The starting design is a 119-residue nanobody that rests its CDR2 against a strand and a helix of a ubiquitin-like domain-containing protein from Micrococcales. All structures and binding effects here are computed, and none is measured.

Target sequence: MPDRHIDISLEFNGQQLDLRVPTAVTLLRLSELIGTVLAQRGIRMPPRWRLRLKDKALALGDYDVIDDFPVGDGDVFQVVSAAD

Starting nanobody: EVQLVESGGGVVQPGRSLRLSCAASGFLLRDYIISWVRQAPGKGLEWIGDIWEGTLVLYNPSLKSLVTISRDDSTNTLYLQMNSLRAEDTAIYYCAKMKPNIPGSYDLWGKGTLVTVSS

Modelled complex:
Amino acid sequence: MPDRHIDISLEFNGQQLDLRVPTAVTLLRLSELIGTVLAQRGIRMPPRWRLRLKDKALALGDYDVIDDFPVGDGDVFQVVSAAD
Amino acid sequence: EVQLVESGGGVVQPGRSLRLSCAASGFLLRDYIISWVRQAPGKGLEWIGDIWEGTLVLYNPSLKSLVTISRDDSTNTLYLQMNSLRAEDTAIYYCAKMKPNIPGSYDLWGKGTLVTVSS
């Protein structure tokens, strides 16, 4: 099983955070991993949040695997609130 | 019986690279958030980065250009690769294991490994 990782930035509240992330995971699982590690640094996510690619028309759903899409080094994900 | 042991420190010239190791016994690194932390002489602790499940890494933005954190689960060893070292990177480098249910709290520290960047 390939251990492909990419280096991305996370955009949140006007900040950018730098992460190295696995790509053999769903978008939902990646969100869970990011949320957990940010919580350990005292960074609180809004309620019901999700990730969205910045400046790309590509939209991934929760169960899409990152590896199946043209997402790579230098891409930026935005933290957006999932409106009810 | 549970321990973390850092190694790979030493004296290096400015501009060189160095790879530190952190070997874990008595538990699996992949089950916890593990941090690299350093302390320069006369200074407080400075967080370098965290590694988590799936080898997800969160870096201190001030250090991201210097460091790469990785983990080899087959040897239960964590690595810190440091490049383009400067005198200000002289420090004792530690790995530390976070408590699973208490954010920001560590329950296990290594003894540290000294890195001296000197002409």

Residues are numbered sequentially along each chain. Binder V57 and Y59 pair their backbones with target strand residues R20 and D18, while binder L56 and L58 lie on the hydrophobic surface between strand and helix. Salt bridges flank this patch, joining binder E53 to target R29 and binder D50 to target R41. CDR3 meets the end of the target helix at Q40 and R41. Each variant is compared with the parent sequence, meaning the best design so far, and its mutations carry forward only where stated.

S35D+V57D is predicted to be strongly damaging. In the parent sequence, binder S35 only grazes target R41, and binder V57 lies against target R20. Both aspartates would be near arginines, yet the variant has no reliable pose. The cost of stripping water from the new charges may be responsible, though the two mutations cannot be separated.

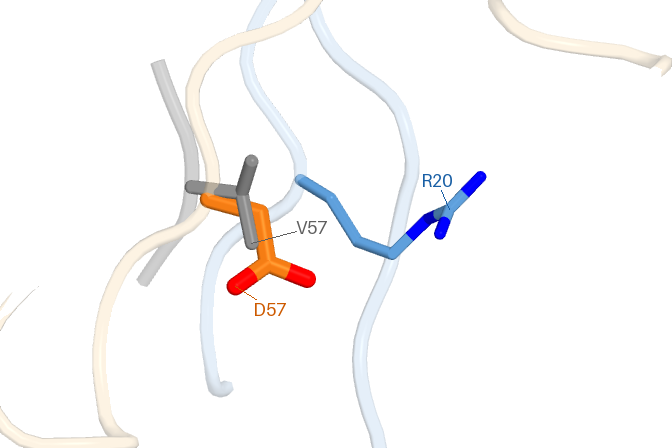
V57D beside target R20, with the old side chain in gray, the new one in orange and the target in blue. These views use one predicted model apiece and draw its polar contacts as dashes; the text counts only contacts that most of the models share.

I33V is also predicted to be strongly damaging. Binder I33, in CDR1, rests on target V37 and Q40. Valine is just one carbon smaller, but the binding mode becomes uncertain, which suggests that the longer side chain is needed to reach the helix.

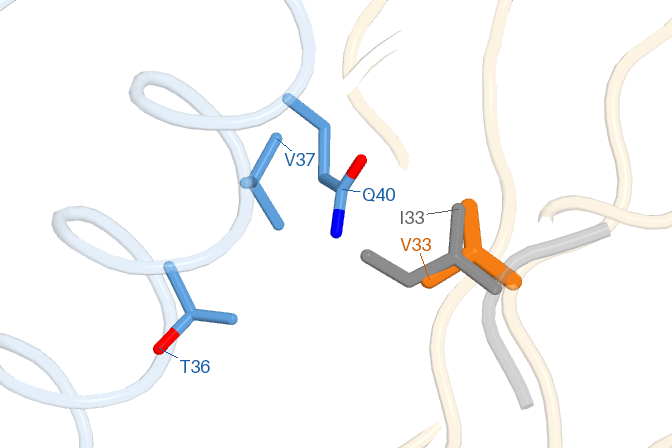
I33V with target T36, V37 and Q40.

For L56I, the prediction is damaging. Binder L56 nestles among target L19, V21, P22, L33, I34 and V37, and the variant cannot be placed with confidence. Isoleucine keeps the size and hydrophobicity but branches closer to the backbone, so this pocket appears sensitive to shape.

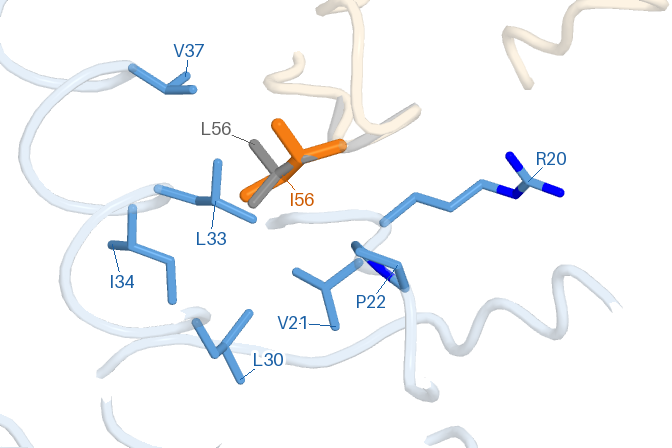
L56I among target V21, P22, L33, I34 and V37.

L56E+Y59T is predicted to be severely damaging. No dependable pose remains. Glutamate would bury a charge in the pocket that binder L56 fills, which is the likelier cause. Binder Y59 bonds to target D18 through its backbone, as threonine could in principle, but that mutation is not tested alone.

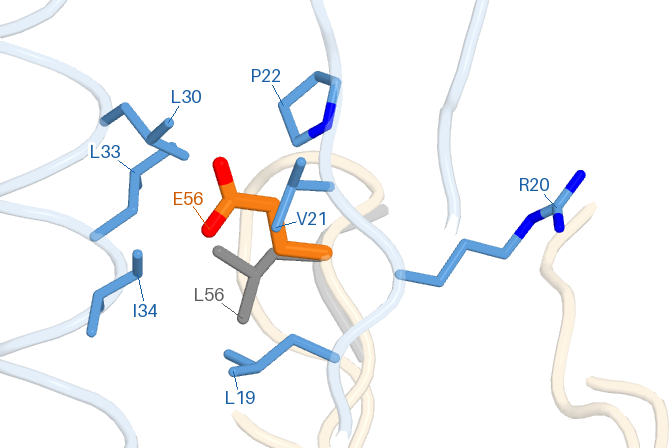
L56E laid onto the parent pose, near target L19, V21, L33 and I34.

A strongly damaging effect is predicted for L58W. Binder L58 fits against target L19, V37 and L38, bridging strand and helix. With tryptophan the complex is poorly defined, probably because the indole is too bulky for that space.

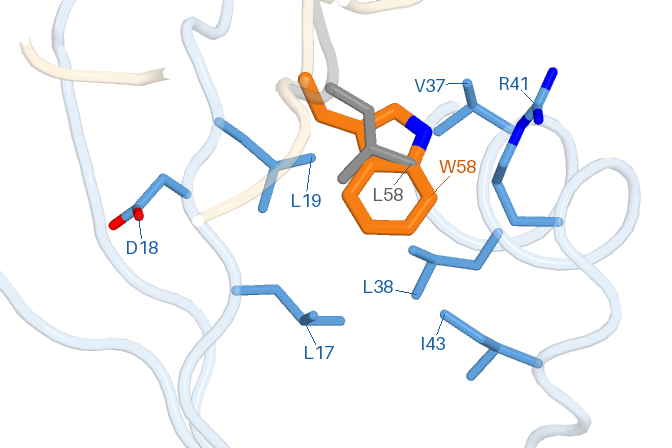
L58W laid onto the parent pose, near target L19, V37, L38 and R41.

I33E+D50W is predicted to be highly damaging. It puts a charge where binder I33 touches target V37 and Q40, and replaces the acidic partner of target R41 with a large neutral ring. Either change could account for the lack of a credible pose.

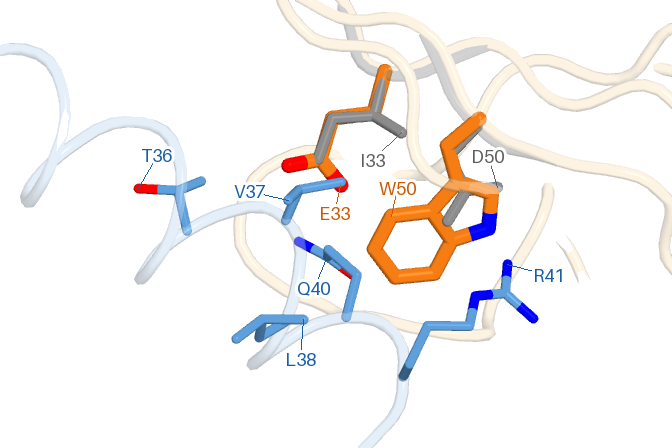
I33E+D50W laid onto the parent pose, with target V37, Q40 and R41.

The prediction for D50E+Y106D is strongly damaging. Both original residues hold target R41, binder D50 by a salt bridge and binder Y106 by a hydrogen bond. The variant offers more negative charge but finds no settled pose, suggesting that the arginine needs partners of the proper reach.

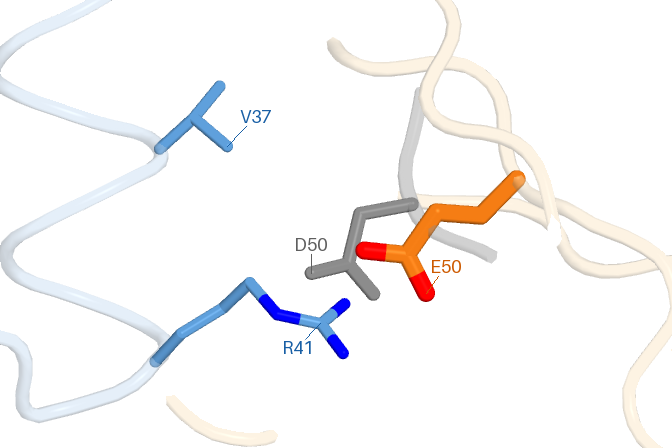
D50E with target V37 and R41.

E53W is predicted to be severely damaging. Binder E53 pairs with target R29 and leans on target L33. Tryptophan could supply hydrophobic contact but cannot form the salt bridge, and the nanobody's placement becomes uncertain.

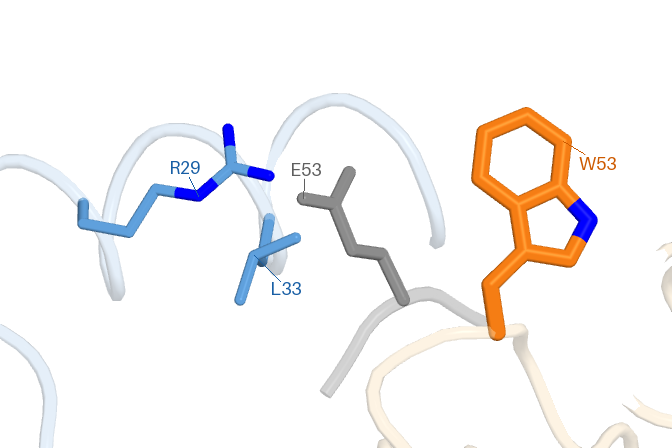
E53W with target R29 and L33.

E53Y is likewise predicted to be severely damaging. Tyrosine offers a hydroxyl that might bond to target R29, yet again no reliable pose emerges. The two aromatic variants suggest that this position depends on glutamate's charge, its slim and flexible shape, or both.

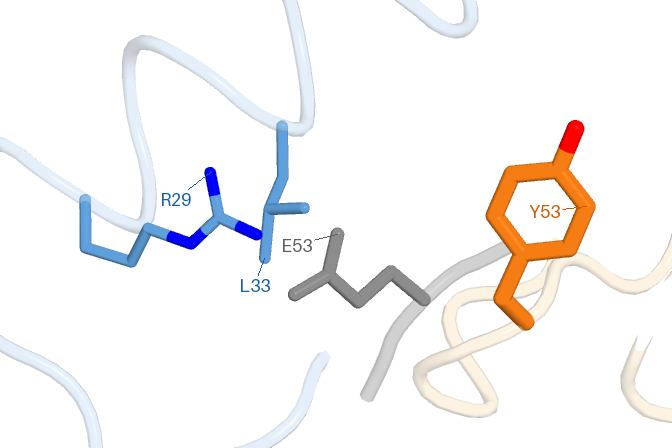
E53Y with target R29 and L33.

G104N is predicted to be strongly advantageous. Binder G104, in CDR3, makes only a backbone hydrogen bond to target Q40. Asparagine bonds backbone to backbone with that residue, adds a hydrogen bond to the backbone of target R41, and lies against the arginine. Carbonyls at the end of a helix often lack partners, so the amide plausibly acts as a cap. Binder P103 loses its contact with target Q40. This variant becomes the parent sequence.

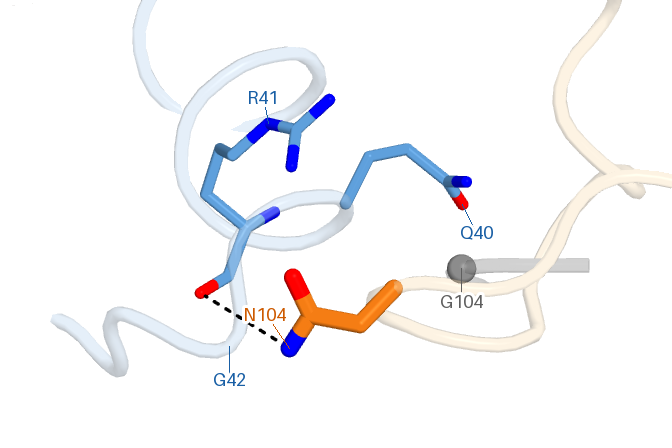
G104N with target Q40, R41 and G42.

K99T+Y106D is predicted to be highly damaging. In the parent sequence, the backbone of binder K99 bonds to target Q40 and binder Y106 bonds to target R41, whereas the variant has no trustworthy pose. Y106D is shared with an earlier damaging pair, which casts suspicion on it without isolating its effect.

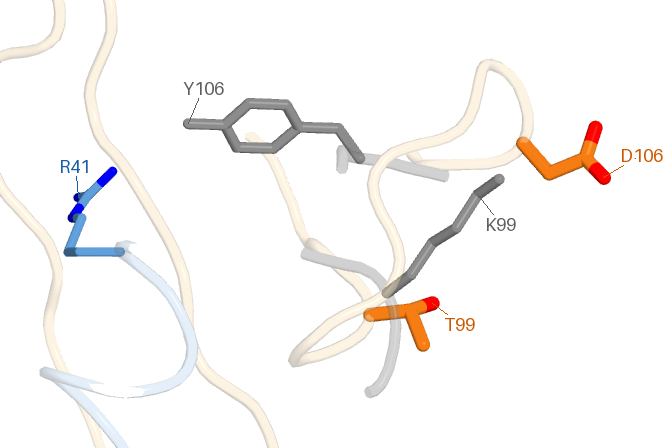
K99T+Y106D with target R41.

For N104P, the predicted effect is strongly damaging. Proline has neither a backbone NH nor a side-chain amide, so it cannot donate hydrogen bonds to target Q40 and R41 as binder N104 can. Its ring may also distort the loop, and the binding mode is no longer well defined.

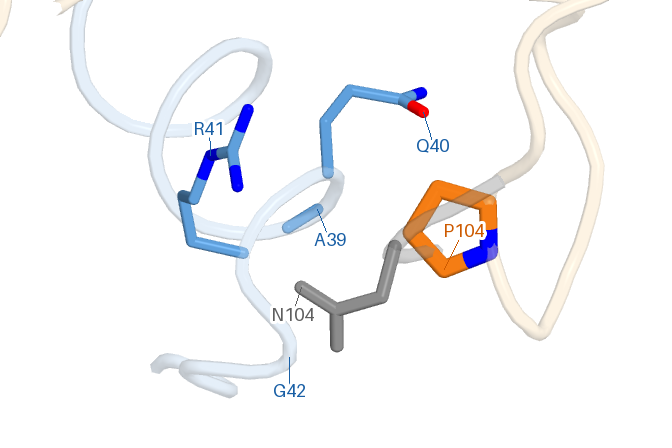
N104P with target A39, Q40, R41 and G42.

W52G+T55Y is predicted to be advantageous. Binder W52 covers target L33, T36 and V37, while glycine makes no lasting contact. At binder position 55, a hydrogen bond to target H5 gives way to tyrosine packing against it, and elsewhere binder M98 gains contact with target R41. The contacts do not readily explain a gain after so much packing is lost, and neither mutation can be credited alone. Both enter the parent sequence.

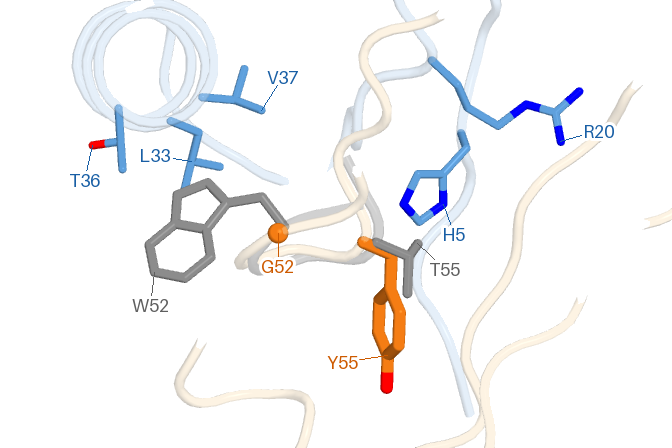
W52G+T55Y with target H5, L33, T36 and V37.

D50Q is predicted to be strongly damaging. The salt bridge to target R41 disappears, and glutamine only brushes that residue and target V37. Binder S35 also loses a hydrogen bond to the arginine, while binder L56 and L58 lose contact with target P22 and L38, respectively. The aspartate seems to anchor the surrounding interface as well as its own partner.

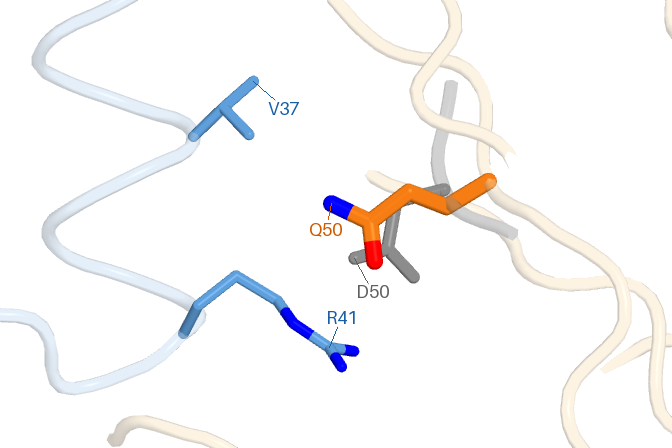
D50Q with target V37 and R41.

A damaging effect is predicted for V57I+Y59R. Both backbone pairings, with target R20 and D18, persist, isoleucine still lies against target R20, and binder N101 gains a backbone hydrogen bond to target Q40. The new arginine forms no salt bridge with target D18. These contacts leave the decline unexplained.

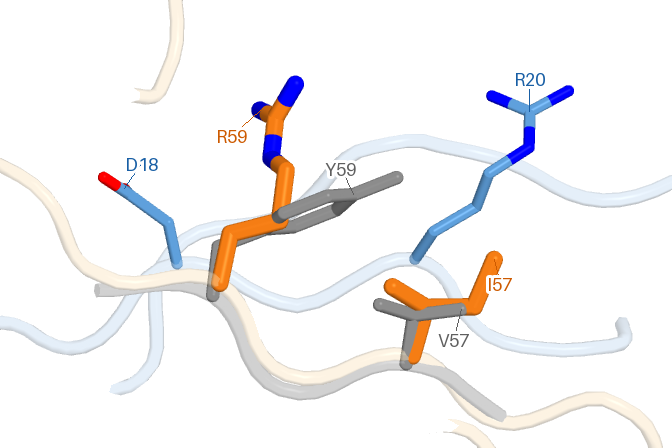
V57I+Y59R with target D18 and R20.

V57E is predicted to be damaging. Glutamate keeps valine's backbone pairing and packing with target R20 and adds a salt bridge to it, while binder Y55 gains a backbone hydrogen bond to target H5. Contacts alone would suggest an improvement. Possibly the ion pair does not repay the cost of desolvation and the loss of valine's preference for strand geometry.

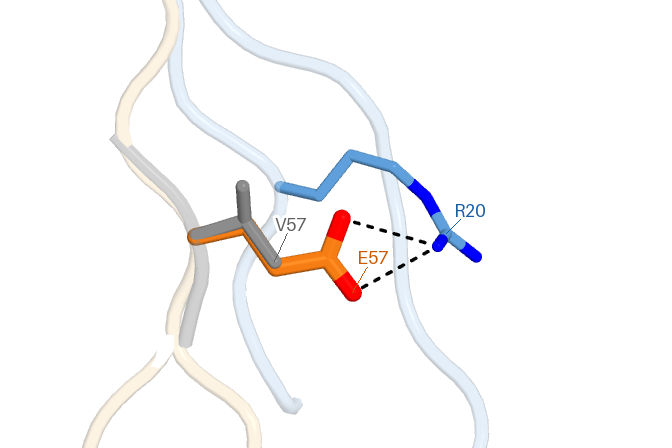
V57E with target R20.

M98L is predicted to be tolerated, with essentially no change. Binder M98 touches target Q40 and R41, whereas leucine reaches only the glutamine, and binder I33 loses contact with target T36. These contacts appear to matter little. The parent sequence keeps methionine.

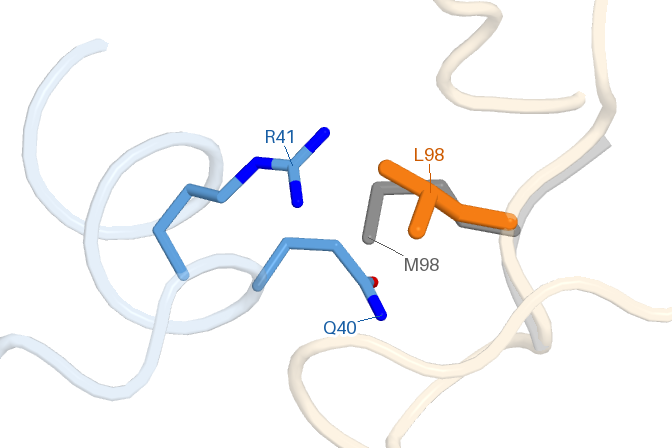
M98L with target Q40 and R41.

For Y55S+K99D, the prediction is advantageous. Serine stays against target H5, as tyrosine does, and adds a backbone hydrogen bond to it. Binder D99 keeps the backbone bond that lysine makes to target Q40, and its negative charge may better suit a loop near target R41. The contributions cannot be separated, and both mutations join the parent sequence.

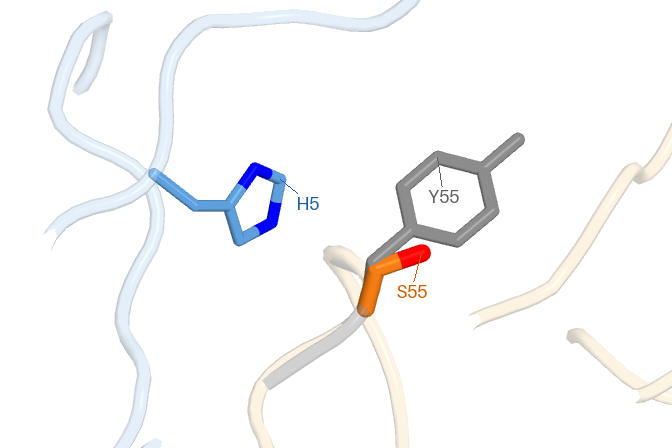
Y55S with target H5.

L56Y is predicted to be severely damaging. Binder L56 is surrounded by target V21, P22, L33, I34 and V37, and with tyrosine no convincing pose is found. A larger ring with a polar tip probably cannot fit a pocket that disfavors even isoleucine.

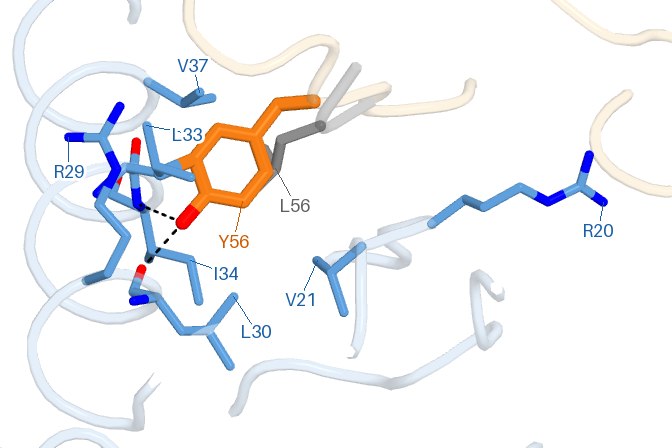
L56Y among target V21, L30, L33, I34 and V37.

The best design of the series carries W52G+T55S+K99D+G104N relative to the start. Together these mutations are predicted to be strongly advantageous, and the interface is modelled with confidence.

Final nanobody: EVQLVESGGGVVQPGRSLRLSCAASGFLLRDYIISWVRQAPGKGLEWIGDIGEGSLVLYNPSLKSLVTISRDDSTNTLYLQMNSLRAEDTAIYYCAKMDPNIPNSYDLWGKGTLVTVSS

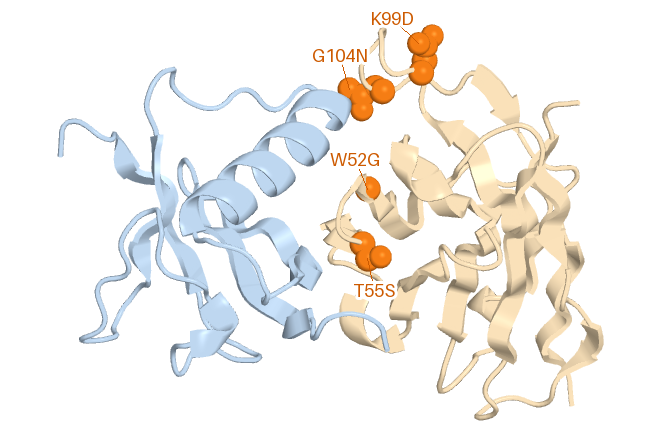
The whole final complex, with the target in pale blue, the binder in pale orange and the side chains that differ from the start as orange spheres.

Against this target, the predictions favor a closely fitted aliphatic core: leucines at binder positions 56 and 58 between strand and helix, and isoleucine at 33 against the helix. Binder V57 and Y59 supply backbone pairing with the target strand, and no variant that changes them is predicted to do better. Acidic side chains are preferred on either side of the core, with binder E53 facing target R29 and binder D50 facing target R41, which also bonds to binder S35 and Y106.

At the end of the helix, the predictions favor asparagine at binder position 104, whose amide reaches the target backbone. Glycine at 52, serine at 55 and aspartate at 99 are supported only as members of paired mutations, and position 98 accepts methionine or leucine. The changes to avoid are aromatic bulk, charge or altered branching in the core, a shorter side chain at 33, loss of either flanking acid, proline at 104, and an acid at 57 merely because a target arginine is nearby.